User: The target is the sulfurtransferase TusA from Pseudomonadota: MEAKQTLDARGLNCPLPILRTKKSLISLQSGETLKVISTDPGSLKDMSSFCSQTGNELLSSQQQGKDFEFVIRKA

The starting binder is a nanobody, numbered sequentially along its chain: QVQLAESGGGLVQPGGSLRLSCSASGGYDSIINLGWYRQAPGKQRELVASIRNSDDSGTNYADSVKGRFTISRDNVEKRVYLEMNNLKPEDTAVYYCNAFANFELYWGQGTQVTVSS

This is the structural model for those sequences.
Amino acid sequence: MEAKQTLDARGLNCPLPILRTKKSLISLQSGETLKVISTDPGSLKDMSSFCSQTGNELLSSQQQGKDFEFVIRKA
Amino acid sequence: QVQLAESGGGLVQPGGSLRLSCSASGGYDSIINLGWYRQAPGKQRELVASIRNSDDSGTNYADSVKGRFTISRDNVEKRVYLEMNNLKPEDTAVYYCNAFANFELYWGQGTQVTVSS
């Protein structure tokens, strides 16, 4: 899956992964996708809640070791 | 809207201790994360400590305060605390309570901590 943008949020802790995700999504058009990489364990819950509350679609949520990878489609 | 009010700042000698308190009102249950930031004159605001508003209460600390500062929270009284021990002149700053709620940041007005002989 090829995303329009990739946000590297590794090493950042709450609230920064979500705030950076919000900012990145502002620059995208509806239907475009954003890949987010985070090392904050809280990101699993926070990203799901963020997408649900804002209407953006969480296409995938995967863990590779300590890295959490998310793909979000802008609504 | 979440509202935050800090207290507990003051003047203290090096090696001393202070306890900061922050009351949170107007939506405590919507808060995802609570924290303390500080800003010294001429510097950018920096994270001091944060704590998740959840059962696991995960915490993070700046390297410069690890082992000296402790963040905690009280869900019943809706407060977050920063216990500061072995204070150093470089800890002098305005300390701000912070909340992340509804994917927005909220800030208190700040409380001055001065460490000076």

Advisor: The structures and binding effects here are all model predictions, so experiments might show something different.

User: What happens in the first trial, Asn33 to Glu in the binder's CDR1?

Advisor: Predicted affinity falls, so the starting design remains the current lead. Both side chains rest against the target's Cys14. That contact doesn't explain the loss, though a negative charge may be costly to bury there.

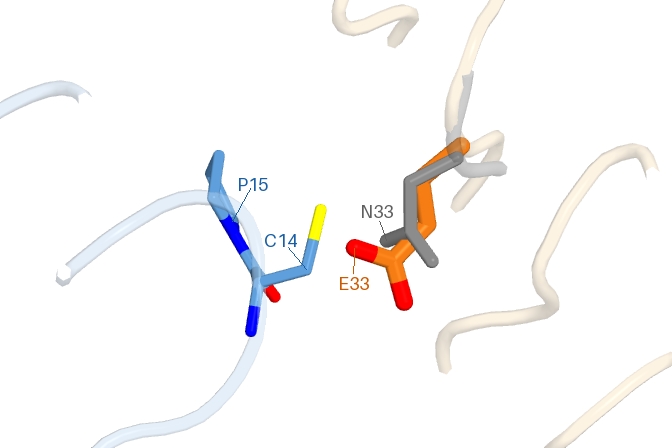
Asn33 to Glu, with the old side chain gray, the new one orange, and target residues Cys14 and Pro15 blue. Each close-up shows one of several predicted models, with close polar atoms joined by dashes; the text counts only contacts that most of the models share.

User: What about Phe103 to Ser in CDR3?

Advisor: This is expected to be a far weaker binder. The phenylalanine lies against the target's Ile18, Ser49, Phe50 and Gln53, and its backbone hydrogen-bonds to Lys22. The serine variant cannot be placed reliably, perhaps because a small polar group leaves that helical surface uncovered.

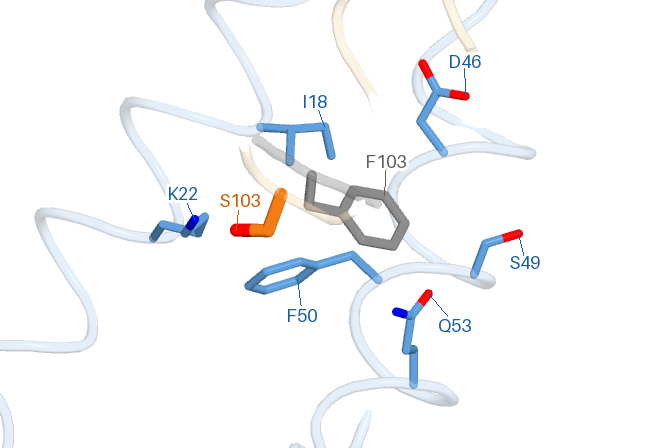
Phe103 to Ser, laid onto the earlier design's pose, with target residues Ile18, Lys22, Ser49, Phe50 and Gln53.

User: And Arg52 to Trp in CDR2?

Advisor: Predicted affinity falls sharply. Arginine forms a salt bridge with the target's Asp46, whereas with tryptophan the binding arrangement is uncertain. A bulky neutral ring probably cannot replace that charge pairing.

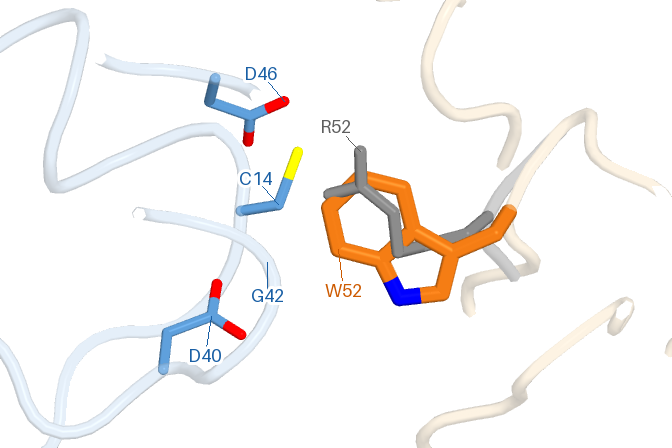
Arg52 to Trp, with target residues Cys14, Asp40, Gly42 and Asp46.

User: How does Asn33 to Gln fare?

Advisor: It is expected to enhance affinity, and this variant becomes the current lead. Glutamine keeps the contact with the target's Cys14 and adds a hydrogen bond to that residue's backbone. Its extra methylene plausibly brings the amide within reach. Glutamate is just as long, but is charged and lacks the amide's hydrogen-bond donor.

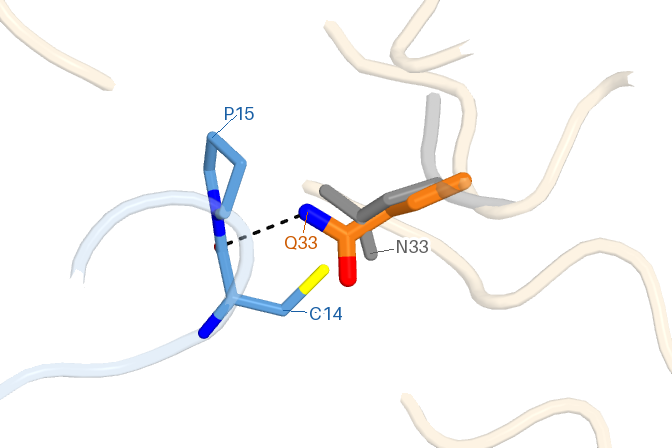
Asn33 to Gln, with target residues Cys14 and Pro15.

User: With Gln33 in place, what does Ile32 to Val do in CDR1?

Advisor: Predicted affinity falls, so Ile32 stays. Isoleucine only grazes the target's Asp46, while valine brushes both Asp46 and Cys14. Such marginal contacts offer no clear explanation.

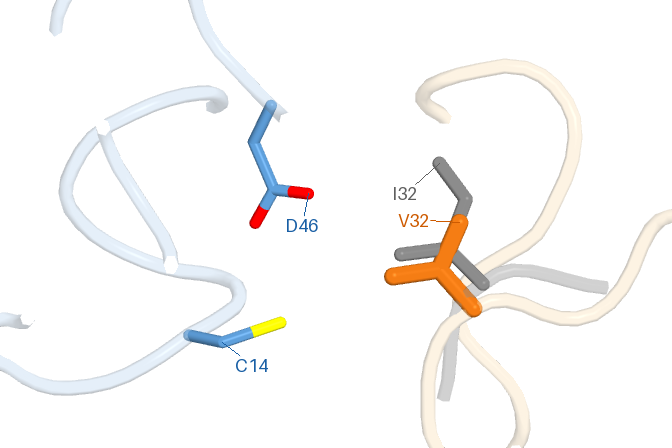
Ile32 to Val, with target residues Cys14 and Asp46.

User: What comes of Arg52 to His?

Advisor: The substitution is expected to reduce affinity greatly. Histidine touches the target's Cys14 and hydrogen-bonds to Asp46, but the salt bridge is gone. A hydrogen bond from a shorter, mostly neutral side chain seems a poor replacement.

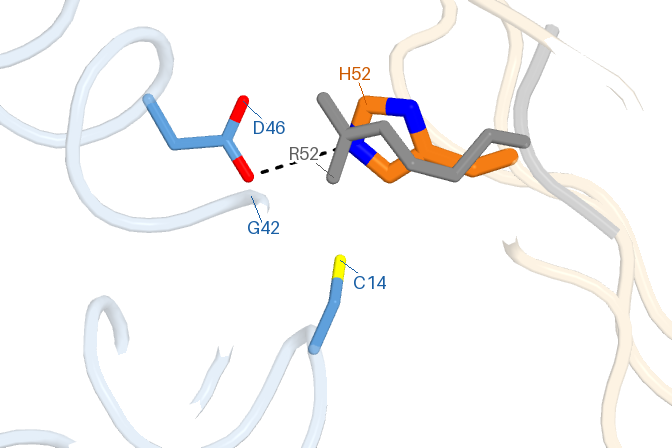
Arg52 to His, with target residues Cys14, Gly42 and Asp46.

User: And Phe103 to Val?

Advisor: Predicted affinity falls steeply. The ring's contacts with the target's Ile18, Ser49, Phe50 and Gln53 give way to a complex with no dependable geometry. Valine is nonpolar but short, which suggests that hydrophobicity without reach is insufficient here.

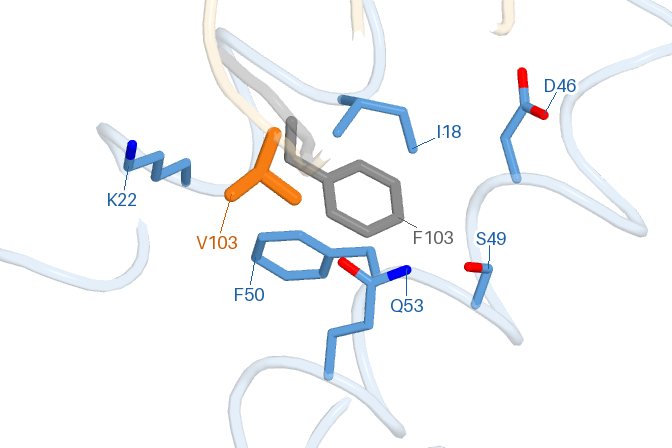
Phe103 to Val, with target residues Ile18, Lys22, Ser49, Phe50 and Gln53.

User: What does Arg52 to Met do?

Advisor: The variant is expected to be a much weaker binder. Methionine leans on the target's Cys14 instead of pairing with Asp46. It is long and flexible like arginine, so the missing charged tip is the likely cause.

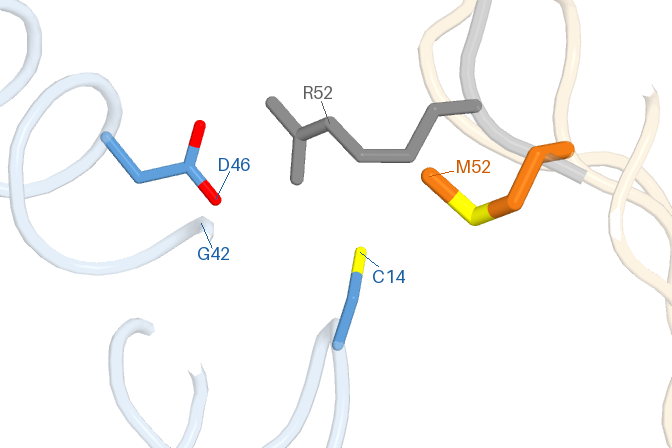
Arg52 to Met, with target residues Cys14, Gly42 and Asp46.

User: How about Arg52 to Ile?

Advisor: Again predicted affinity falls a long way, and the current lead keeps Arg52. Isoleucine also trades the salt bridge to the target's Asp46 for contact with Cys14. Nonpolar packing apparently cannot make up for depriving the carboxylate of its partner.

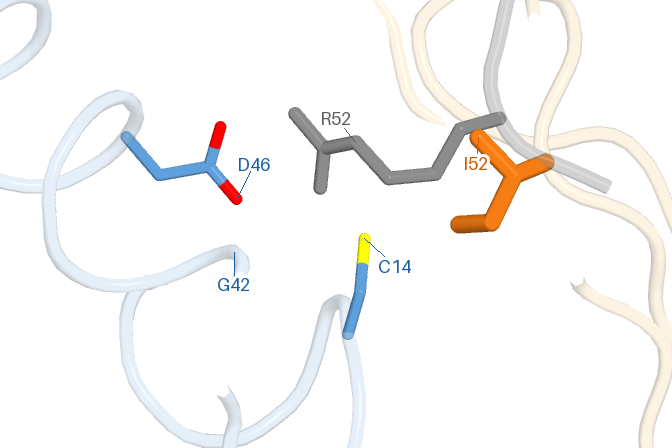
Arg52 to Ile, with target residues Cys14, Gly42 and Asp46.

User: What happens with Phe103 to Trp?

Advisor: Predicted affinity rises, and Trp103 joins Gln33 in the current lead. Tryptophan preserves the packing against the target's Ile18, Ser49, Phe50 and Gln53, along with the backbone hydrogen bond to Lys22. It also reaches Asp46 and hydrogen-bonds to Gln53. The indole's broader face and NH group probably suit this mix of nonpolar and polar neighbors.

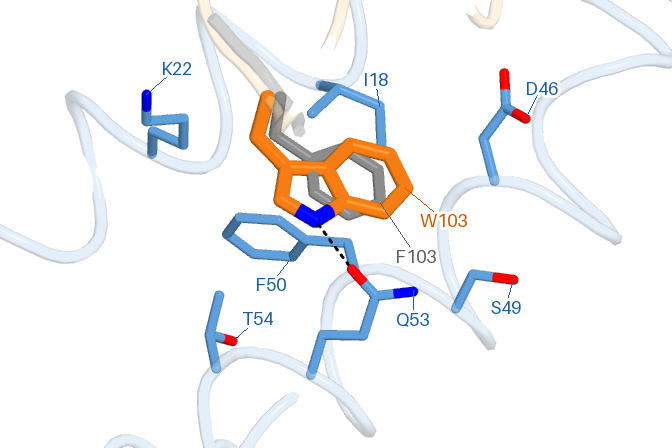
Phe103 to Trp, with target residues Ile18, Lys22, Asp46, Ser49, Phe50 and Gln53.

User: And Gly58 to Ala in CDR2?

Advisor: Predicted affinity is essentially unchanged, so Gly58 stays. Neither residue makes lasting contact with the target, and the added methyl group seems to matter little.

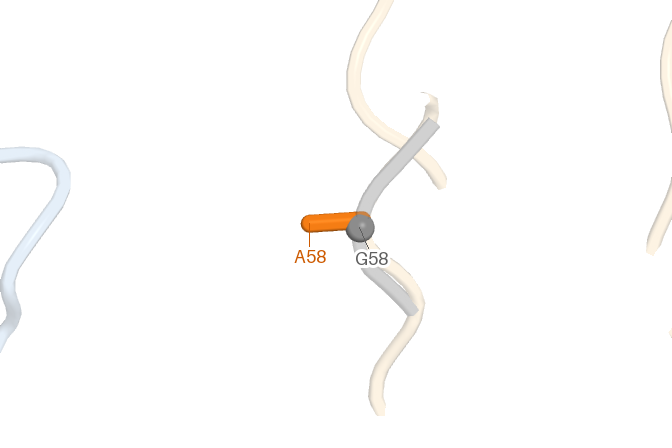
Gly58 to Ala, with no target residue close enough to be drawn.

User: What does Leu105 to Glu do in CDR3?

Advisor: Predicted affinity holds about level, and the current lead keeps leucine. Both residues sit against the target's Pro15 and Leu19. Glutamate's methylenes may supply similar packing while its charge stays exposed to water.

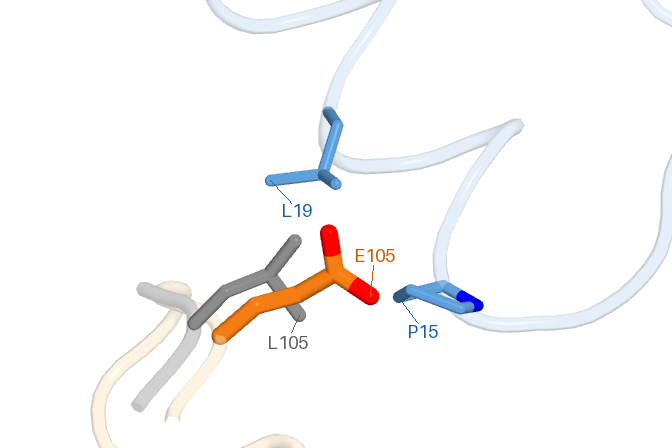
Leu105 to Glu, with target residues Pro15 and Leu19.

User: How does Trp103 to Met turn out?

Advisor: It is expected to reduce affinity severely. Methionine retains the backbone hydrogen bond to the target's Lys22 and still meets Ser49, Phe50 and Gln53. It loses contact with Ile18 and Asp46, as well as the hydrogen bond to Gln53. A slim, flexible chain seems unable to span this patch as an aromatic ring does.

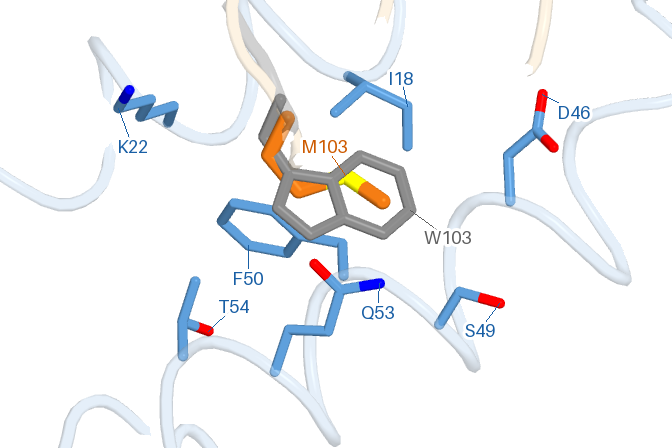
Trp103 to Met, with target residues Ile18, Lys22, Asp46, Ser49, Phe50 and Gln53.

User: What about Phe100 to Met, also in CDR3?

Advisor: This is expected to be a far weaker binder. Phenylalanine nestles against the target's Cys14, Pro15, Ile18 and Leu19, while the methionine variant has no trustworthy placement. That largely nonpolar patch may need a flat, rigid partner.

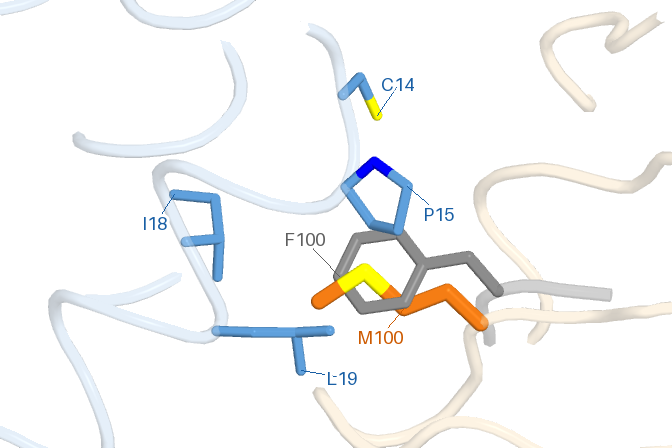
Phe100 to Met, with target residues Cys14, Pro15, Ile18 and Leu19.

User: And Gln33 to Phe?

Advisor: Predicted affinity falls sharply. The ring contacts the target's Cys14 and Pro15 but gives up the hydrogen bond to the Cys14 backbone. Elsewhere, the binder's Phe100, Trp103 and Leu105 lose touch with the target's Cys14, Asp46 and Pro15, respectively, and the binder's Arg52 comes near the target's similarly charged Lys45.

The binder's Ser50 gains a hydrogen bond to the Cys14 backbone, and its Asn60 meets the target's Asn13, but these apparently don't compensate. The ring's bulk may be shifting the whole interface.

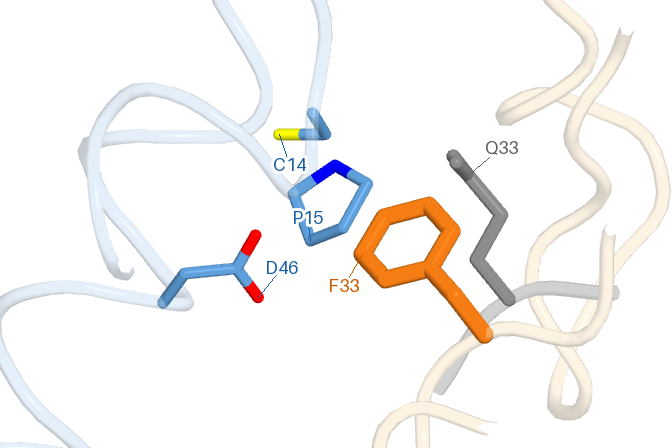
Gln33 to Phe, with target residues Cys14, Pro15 and Asp46.

User: What comes of Tyr28 to Trp in CDR1?

Advisor: The variant is expected to bind about equally well and is not carried forward. Neither ring engages the target consistently, which fits the lack of effect.

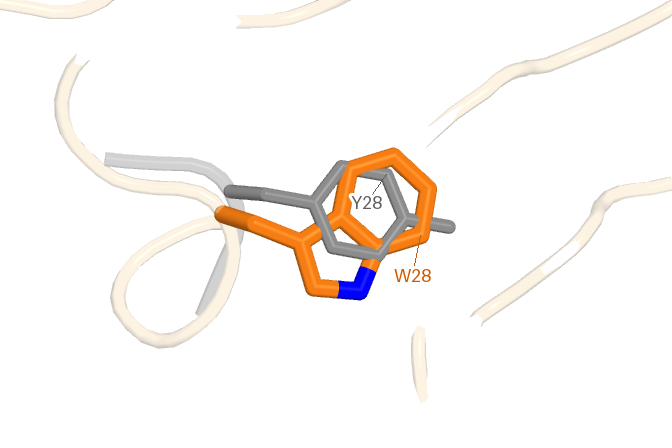
Tyr28 to Trp, with no target residue close enough to be drawn.

User: How does Phe100 to Trp fare?

Advisor: It is expected to reduce affinity, so Phe100 stays. Tryptophan still covers the target's Cys14, Pro15, Ile18 and Leu19 and extends to Asp46. The binder's Glu104 gains a salt bridge with the target's Lys22, while the binder's Leu105 loses contact with Pro15. The larger ring may disturb a snug fit, though the contacts alone don't settle it.

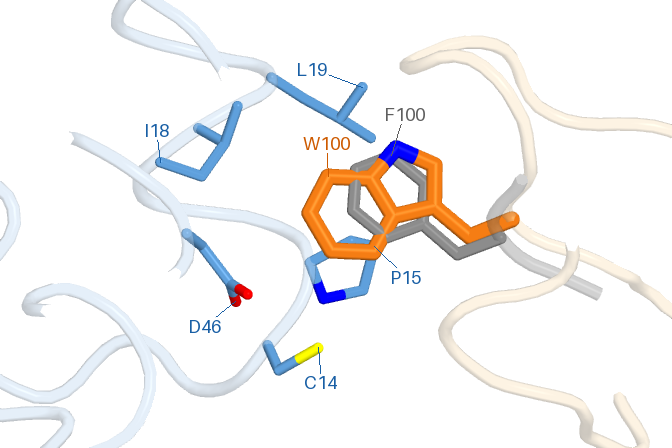
Phe100 to Trp, with target residues Cys14, Pro15, Ile18, Leu19 and Asp46.

User: What happens with Ile32 to Tyr?

Advisor: Predicted affinity falls greatly, and the current lead stands. Where isoleucine only skims the target's Asp46, tyrosine presses against it and forms a hydrogen bond. Yet the binder's Phe100, Trp103 and Leu105 lose their respective contacts with the target's Cys14, Asp46 and Pro15. The local gain seems to come at the expense of CDR3 packing.

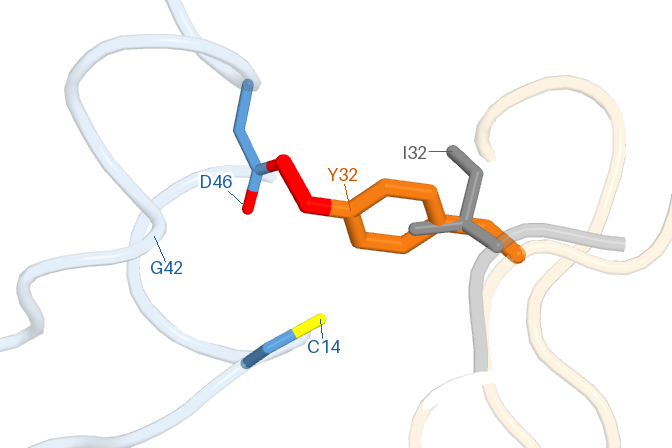
Ile32 to Tyr, with target residues Cys14, Gly42 and Asp46.

User: Which design is best overall?

Advisor: The one combining Asn33 to Gln with Phe103 to Trp. It is expected to be a far stronger binder than the starting design, and its interface is predicted with confidence.

Its sequence is: QVQLAESGGGLVQPGGSLRLSCSASGGYDSIIQLGWYRQAPGKQRELVASIRNSDDSGTNYADSVKGRFTISRDNVEKRVYLEMNNLKPEDTAVYYCNAFANWELYWGQGTQVTVSS

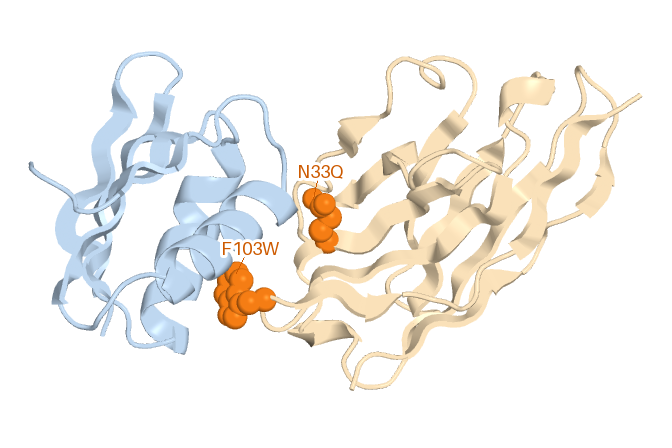
The whole final complex, with the target pale blue, the binder pale orange, and the binder's Gln33 and Trp103 side chains as orange spheres.

User: What does this target want from a binder?

Advisor: The predictions favor aromatic CDR3 packing supported by well-placed polar contacts. At binder position 100, phenylalanine suits the target's Cys14, Pro15, Ile18 and Leu19 better than methionine or tryptophan. At 103, they favor a large ring, preferably tryptophan, spanning the target's Ile18, Asp46, Ser49, Phe50 and Gln53. They also favor arginine at 52 to pair with the target's Asp46, and glutamine at 33 to hydrogen-bond to the target's Cys14 backbone.

Binder position 105 contacts the target's Pro15 and Leu19 but accepts leucine or glutamate, and the substitutions tried at 28 and 58 make little difference. The predictions disfavor losing the positive charge at 52, losing the ring at 100 or 103, putting glutamate at 33, and shortening Ile32 to valine. They also disfavor bulky rings at 32 or 33, where new contacts come with losses in CDR3.